Student: Our target is regulator of G-protein signaling 1 from Neopterygii, possibly just one domain of it: NIFSGLAGQIAFREFLKTEYSEENILFWLACEEYKKIKSTPKMISTANKIYTEFVQVEAPKQINIDCGTRENITKNISQPNINSFDNAQKMIYGLLARDCYPRFLKSEIYQSLLRR

The starting design is a minibinder of 85 residues: PLSPEEREEAIAEAREHLMFLKFVQRLARDSVEEALREAAEADDDDDDDGDDEEELREFLEEQAEFRRFLGEAIPPAEERLARLQ

The predicted pose of the binder on its target:
């Protein structure tokens, strides 16, 4: 069954790679899990992992946020709280919803899947 | 049978797959709501031509088909993850 989800997931992930947006989704999902953390030591550890992986200037999976938002996270990462990434998460979600996802629906990657 | 390492990898893959499906389903719903909100706010202020309305209609039709696809894909992905755990 070509609509079992596997083909759709492959197409969407391939589109994200061509748009350099896969790290944005991974960041968003990591922030959702971060906000569920109840242990302060685990929250601090996780916040630092998210920062080094996605937010700092040389992050290997740097997300598409403006300099002001990045600077605010950087200033506060030494004492993170459960809301530390909220503004960045909101910005990333808006980018995905208003720009990336509508373009996916019109992309050749997705349209070729429909023509089967 | 899967080794412990192979089983952990399969669980991680199944969880990631399910997470992406659910996230994309949420994103699709919110993208439709945003487009409808924008269309409602633009009434009567501009000389809208038929191209804008046709583009919105095409978007909504494509969206409905993709959302149906996602809704059919999620239950099997949930079942696969449950069987691995």
């Amino acid at each position: 069954n070509i609509f079992s989800g596997l083909a759709g997931q492959i197409a969407f992930r391939e589109f994200l790679k061509t748009e350099y947006s896969e790290e944005n989704i991974l960041f968003w999902l990591a922030c959702e899990e971060y906000k569920k953390i109840k242990s302060t030591p685990k929250m601090i550890s996780t916040a630092n992992k998210i920062y080094t992986e996605f937010v700092q200037v040389e992050a290997p999976k740097q997300i598409n946020i403006d300099c002001g938002t990045r600077e605010n996270i950087t200033k506060n990462i030494s004492q993170p709280n459960i809301n530390s990434f909220d503004n960045a998460q909101k910005m990333i979600y808006g980018l995905l919803a208003r720009d990336c996802y509508p373009r996916f629906l019109k992309s050749e990657i997705y349209q070729s899947l429909l023509r089967r | 049978p899967l080794s412990p390492e192979e089983r952990e990898e399969a669980i991680a893959e199944a969880r990631e797959h399910l997470m992406f499906l659910k996230f994309v389903q949420r994103l699709a719903r919110d993208s439709v709501e945003e487009a409808l909100r924008e269309a409602a706010e633009a009434d009567d202020d501009d000389d809208d031509d038929g191209d804008d309305e046709e583009e919105l209609r095409e978007f909504l039709e494509e969206q409905a088909e993709f959302r149906r696809f996602l809704g059919e894909a999620i239950p099997p992905a949930e079942e696969r993850l449950a069987r691995l755990q």

What is the site like?

Tutor: It is mostly helical. The target offers aromatic and aliphatic side chains, including Phe12, Ile25, Trp28, Tyr93, Leu96, Tyr101, Phe104, Leu105 and Tyr110, along with polar Gln9, Arg13 and Glu33 and an N-terminal loop carrying Phe3. Every structure and outcome we discuss is predicted by computation, and none is measured.

Student: Would methionine in place of Glu16 be a step backward for this binder?

Tutor: No, it is a predicted step forward. The starting design has no reliable placement on the target, whereas this variant does, with Met16 on the binder's first helix lying against the target's Arg13 and Glu22. Removing a negative charge near Glu22 may help. This variant becomes the reference, the design on which further replacements are made.

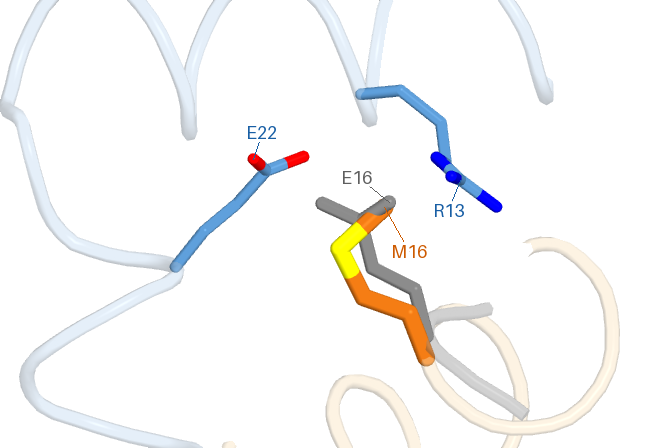
Methionine in place of Glu16 near target Arg13 and Glu22, with the old binder laid onto the new pose, the old side chain gray, the new one orange and target residues blue. The close-ups each come from a single predicted structure, whose polar contacts are dashed; the text follows the consensus of the predictions, so the two can differ.

Student: Does leucine in place of Phe66 confer improved recognition of the target?

Tutor: No, predicted recognition worsens. Phe66, on the binder's second helix, sits among the target's Tyr101, Phe104 and Tyr110, and with leucine the binder's placement becomes uncertain. That aromatic cluster probably suits a broad, flat ring.

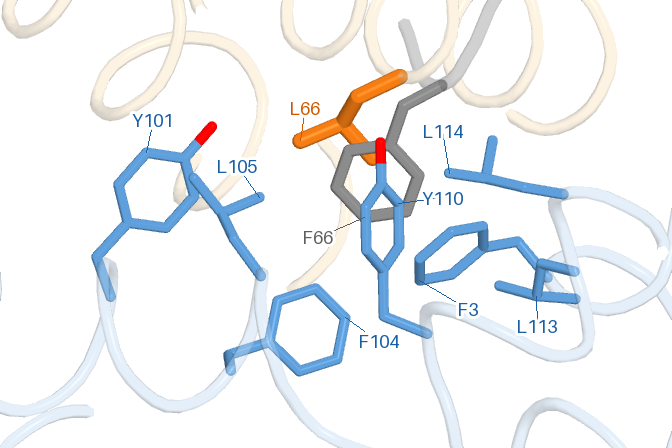
Leucine in place of Phe66, with target residues including Tyr101, Phe104 and Tyr110.

Student: What's the effect on binding of methionine in place of Leu70?

Tutor: Negative, as modelled. Leu70, on the binder's second helix, has no consistent target contact, yet the variant loses its well-defined binding position. The contacts don't explain this.

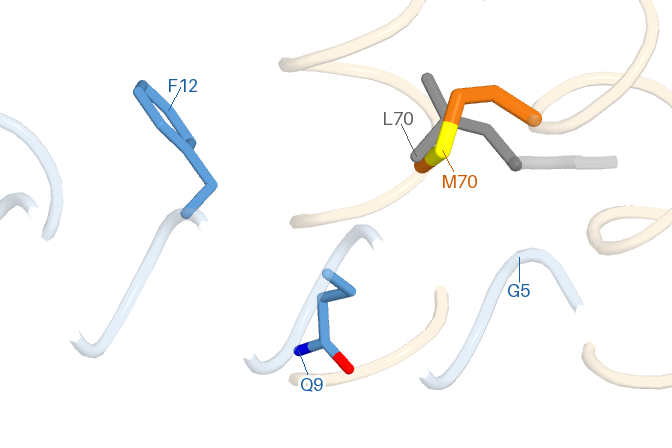
Methionine in place of Leu70, with target Gly5, Gln9 and Phe12.

Student: Tell me whether valine in place of Glu62 leaves binding better or worse than the reference.

Tutor: Worse, by prediction. Glu62 on the second helix rests against the target's Tyr110 and Leu114, while valine meets Leu105 and Tyr110 and makes a backbone hydrogen bond to the latter. The binder's Met19, Leu27 and Ala28 gain contacts, but its Gln63 loses a hydrogen bond to target Tyr110. Extra contacts need not add up to a better design.

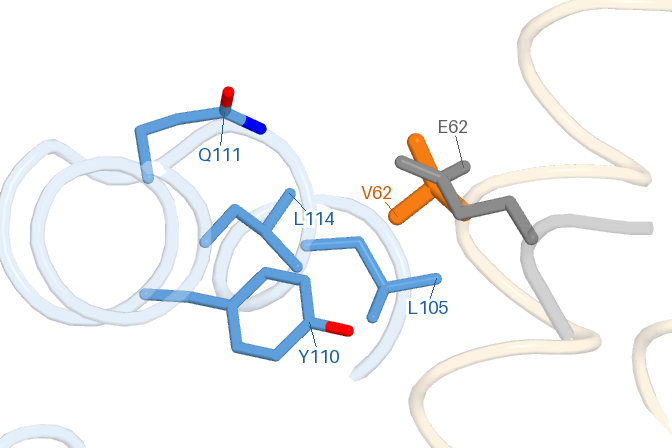
Valine in place of Glu62, with target Leu105, Tyr110, Gln111 and Leu114.

Student: Would phenylalanine in place of Arg26 be a step backward?

Tutor: Yes, predicted binding worsens greatly. Arg26 on the first helix lies against the target's Trp28 and Tyr93, and with phenylalanine no convincing complex emerges. A rigid ring may be unable to fit where a flexible chain can, even beside aromatic partners.

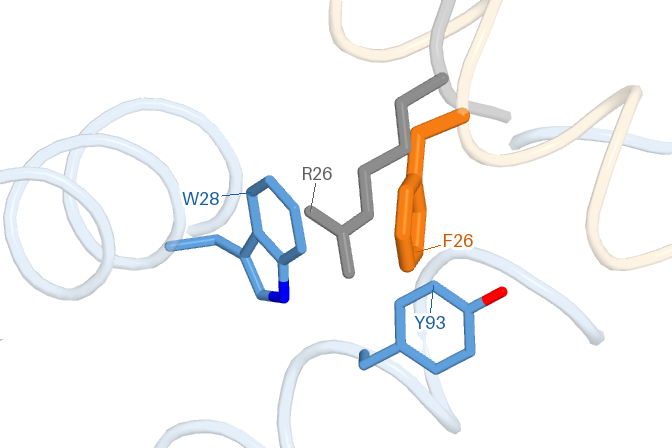
Phenylalanine in place of Arg26, with target Trp28 and Tyr93.

Student: Does tyrosine in place of Gln63 improve recognition?

Tutor: No, computed recognition is far worse. Gln63 on the second helix hydrogen bonds to the target's Tyr101 and Tyr110 and touches Leu105. The tyrosine variant has no dependable placement, plausibly because a bulky ring cannot reproduce the bonding geometry of the smaller amide.

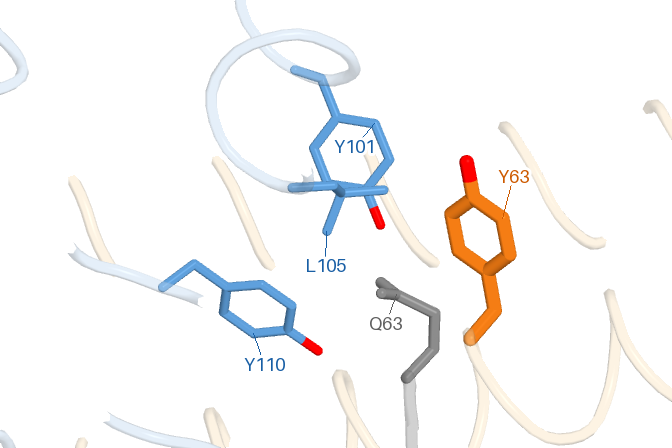
Tyrosine in place of Gln63, with target Tyr101, Leu105 and Tyr110.

Student: What's the effect of isoleucine in place of Asp30?

Tutor: Negative, and strongly so in the prediction. Asp30 on the first helix forms a hydrogen bond with the target's Tyr93. Isoleucine's side chain cannot do that, which may be why the binder no longer settles into a clear position.

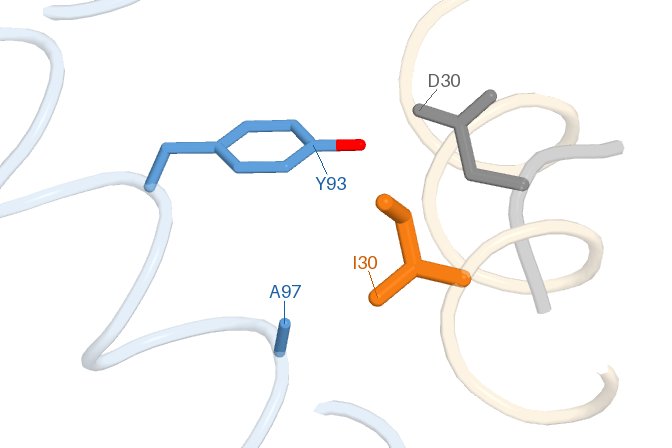
Isoleucine in place of Asp30, with target Tyr93 and Ala97.

Student: Is binding better or worse than the reference with aspartate in place of Glu13?

Tutor: Neither; predicted binding looks about equal. The binder's Glu13, on the first helix, only grazes the target's Arg13, while aspartate forms a salt bridge with it. Meanwhile binder Phe20 loses contact with target Phe12, perhaps offsetting the gain. The reference keeps Glu13.

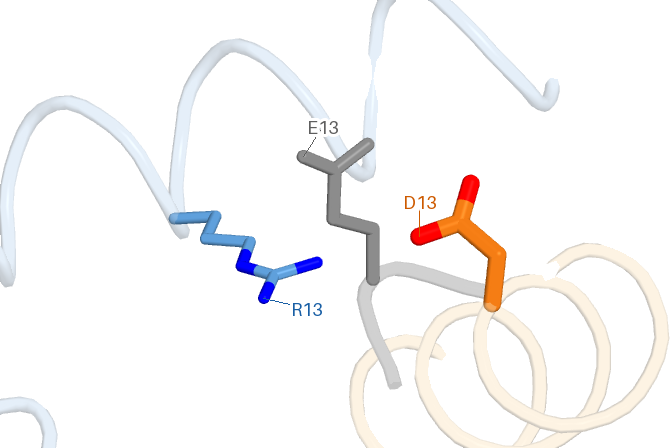
Aspartate in place of the binder's Glu13, with target Arg13.

Student: Would asparagine in place of His17 set the binder back?

Tutor: No, the prediction is more like standing still. His17 on the first helix leans on the target's Gln9, whereas asparagine just brushes Gln9 and Arg13. The hydrogen bond from binder Gln63 to target Tyr110 also goes, so losing that bond is not always costly. His17 stays.

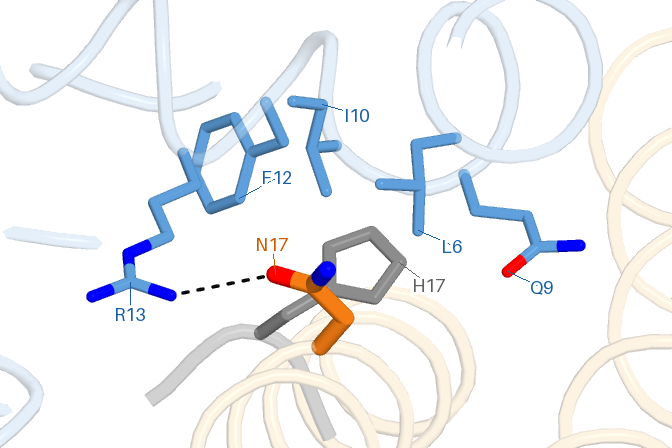
Asparagine in place of His17, with target residues including Gln9 and Arg13.

Student: Does methionine in place of Phe66 give better recognition?

Tutor: No, modelled recognition worsens. Methionine keeps the ring's target partners, Tyr101, Phe104 and Tyr110, and adds Leu105, but the binder shifts. Its Phe20 and Val24 gain contacts and its Arg26 forms a salt bridge with target Glu32, while its Ser31, Glu62 and Gln63 give up interactions. A flexible chain may locate the helix less precisely than a ring.

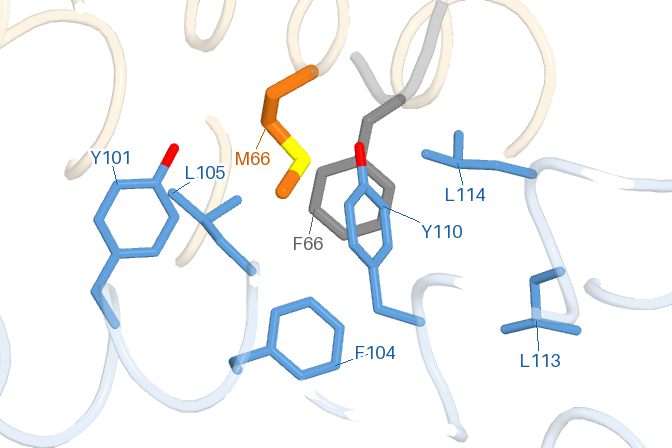
Methionine in place of Phe66, with target residues including Tyr101, Phe104, Leu105 and Tyr110.

Student: What does isoleucine in place of Phe20 do for binding?

Tutor: Neutral is the prediction. Phe20 on the first helix touches the target's Phe12, Leu16 and Ile25, while isoleucine lies against Arg13 instead. Those hydrophobic contacts therefore seem dispensable, though the reference is unchanged.

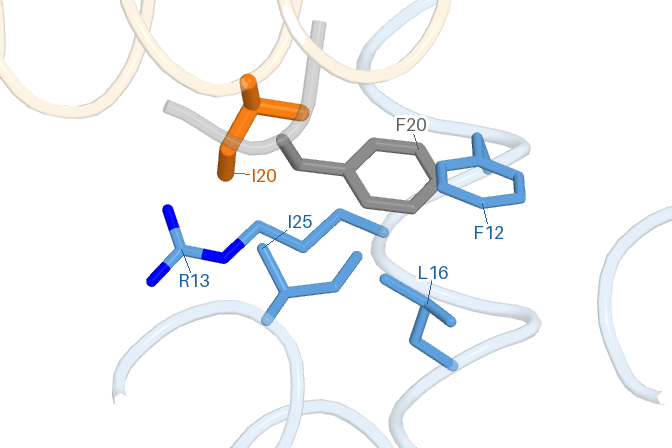
Isoleucine in place of Phe20, with target Phe12, Arg13, Leu16 and Ile25.

Student: Tell me whether valine in place of Leu70 does better or worse than the reference.

Tutor: Worse, as computed. Valine touches the target's Phe3, where leucine has no regular partner, but binder Glu62 parts from target Leu114 and binder Gln63 loses its bond to target Tyr110. Since methionine also does worse here, leucine may support the binder's own shape.

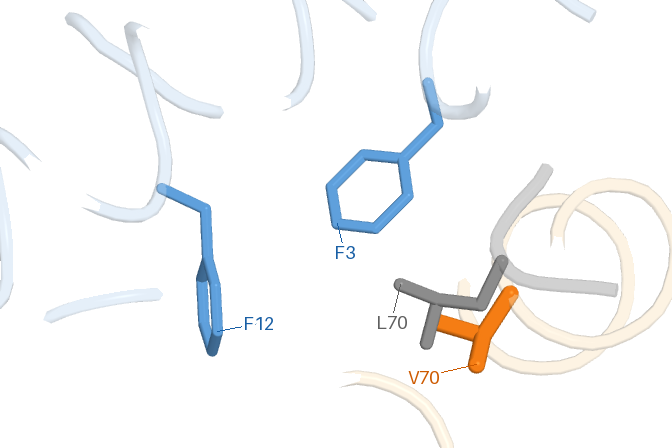
Valine in place of Leu70, with target Phe3 and Phe12.

Student: Would isoleucine in place of Phe66 be a step backward?

Tutor: Yes, predicted binding falls sharply. Without the ring against the target's Tyr101, Phe104 and Tyr110, the binder cannot be placed with any assurance. Leucine, methionine and isoleucine all fall short, suggesting that hydrophobicity alone is not enough here.

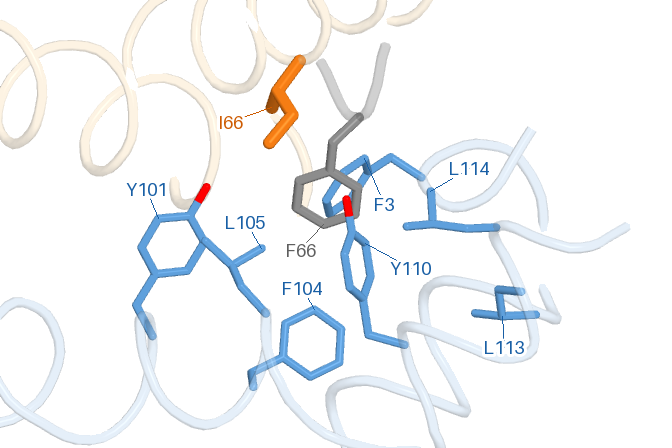
Isoleucine in place of Phe66, with target residues including Phe3, Tyr101, Phe104 and Tyr110.

Student: Does methionine in place of Arg26 confer improved recognition?

Tutor: No; predicted recognition is essentially unaffected. Methionine lies against the target's Trp28 and Tyr93 as arginine does, and binder Met19 gains contact with target Glu33. Taken with the phenylalanine result, this suggests that a long, flexible chain matters more than charge. Arg26 is retained.

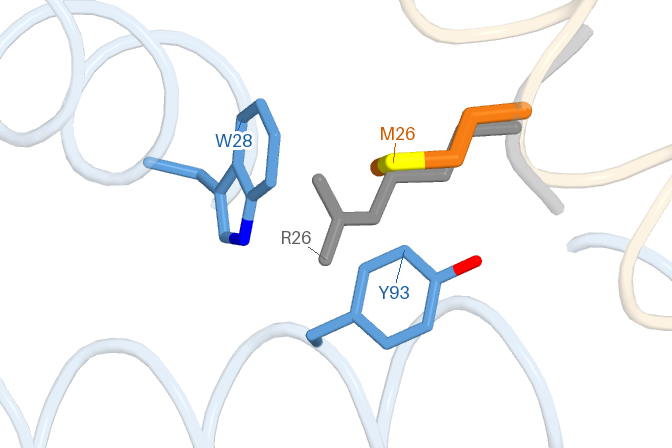
Methionine in place of Arg26, with target Trp28 and Tyr93.

Student: What's the effect of phenylalanine in place of Met16?

Tutor: Negative, according to the prediction. The ring keeps contact with the target's Arg13 but trades Glu22 for Leu26, and binder Gln63 loses its bond to target Tyr110. Methionine's advantage may thus involve shape and flexibility as well as lack of charge.

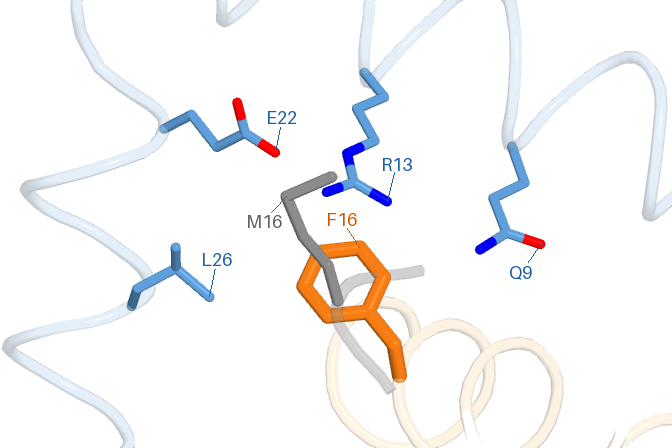
Phenylalanine in place of Met16, with target Gln9, Arg13, Glu22 and Leu26.

Student: Does leucine in place of Phe23 leave binding better or worse than the reference?

Tutor: Better, by a large predicted margin. Phe23 on the first helix contacts the target's Ile25, Trp28, Tyr93 and Leu96. Leucine keeps all but Leu96, which the binder's Leu27 now reaches. Binder Met19 also gains target Glu33, while binder Phe20 loses target Leu16. The smaller side chain may let the helix seat more comfortably. This variant, carrying Met16 and Leu23, becomes the reference.

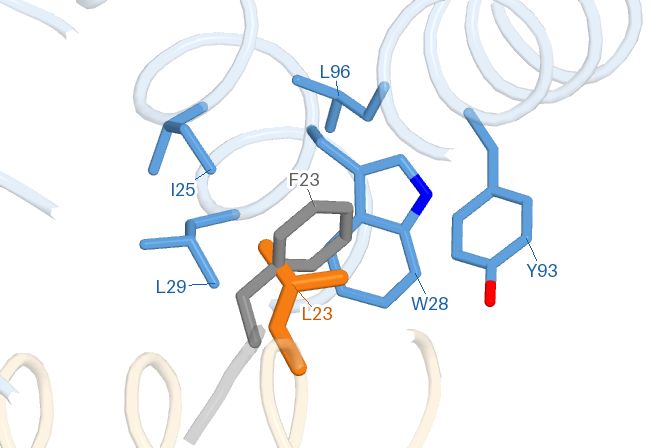
Leucine in place of Phe23, with target Ile25, Trp28, Leu29, Tyr93 and Leu96.

Student: Would valine in place of Ala28 be a step backward?

Tutor: Yes, expected binding is much worse. Either residue, on the first helix, only skims the target's Tyr101, but with valine the binder's Phe66 loses contact with target Tyr110. Valine is bulkier and less suited to helices, so it may disturb the binder's packing, though the contacts hardly explain so large a drop.

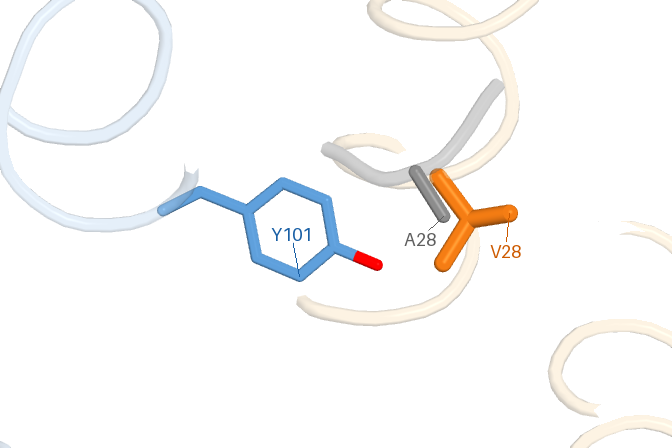
Valine in place of Ala28, with target Tyr101.

Student: Does glutamate in place of Phe20 improve recognition of the target?

Tutor: Yes, predicted recognition improves. In the current reference, Phe20 touches the target's Gln9, Phe12, Arg13 and Ile25. Glutamate still rests against Arg13 and Ile25 and adds a salt bridge to Arg13. Elsewhere, binder Arg15 forms a salt bridge with target Glu33, and binder Ala73 meets target Gln9. Isoleucine also reaches Arg13, without benefit in the earlier reference, so charge pairing is a plausible explanation. Glu20 is carried into the new reference.

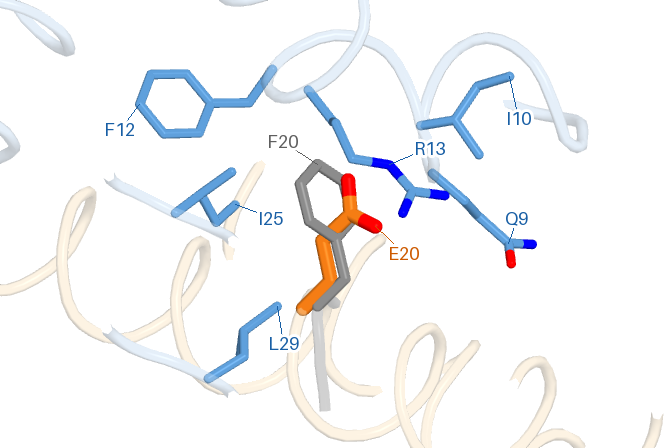
Glutamate in place of Phe20, with target residues including Gln9, Phe12, Arg13 and Ile25.

Student: What's the effect of serine in place of Ala73?

Tutor: Neutral, as modelled. Both small side chains, on the second helix, sit against the target's Gln9, and the hydroxyl brings no evident benefit. Ala73 stays.

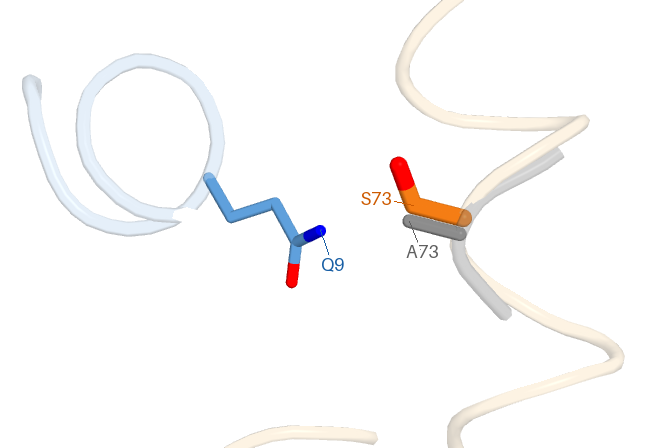
Serine in place of Ala73, with target Gln9.

Student: Which design comes out best overall?

Tutor: The one with methionine in place of Glu16, leucine in place of Phe23 and glutamate in place of Phe20. Its predicted binding is far better than the starting design's, and its interface is modelled with confidence. Its sequence is: PLSPEEREEAIAEARMHLMELKLVQRLARDSVEEALREAAEADDDDDDDGDDEEELREFLEEQAEFRRFLGEAIPPAEERLARLQ

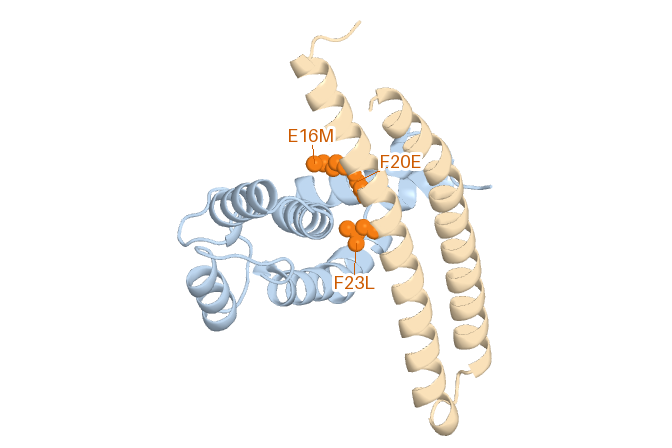
The whole final complex, with the target pale blue, the binder pale orange and the side chains that differ from the start as orange spheres.

Student: So what does this target want from a binder?

Tutor: The predictions favor two helices presenting well-fitted hydrophobic side chains alongside specific polar partners. On the binder's first helix, they prefer leucine to phenylalanine at position 23, against the target's Ile25, Trp28 and Tyr93, while binder Leu27 spans target Phe12, Tyr93, Leu96, Ala97 and Tyr101. They favor an acidic residue at binder position 20 facing target Arg13, a flexible chain at 26 and a hydrogen-bonding aspartate at 30 for target Tyr93. Methionine is preferred at binder position 16, although it is not among the final design's contacts.

On the second helix, they favor the binder's aromatic Phe66 among the target's Phe3, Tyr101, Phe104 and Tyr110, with binder Glu62 and Gln63 hydrogen bonding to that cluster's tyrosines. Binder Phe69 covers the target's N-terminal stretch, though no variant tests it or Leu27.

Binder positions 13, 17 and 73 tolerate the modest replacements tried. The predictions argue against rings at 16, 26 or 63, branched hydrophobic residues at 28, 30 or 62, removing the ring at 66, and disturbing Leu70, which seems to matter even without a steady partner on the target.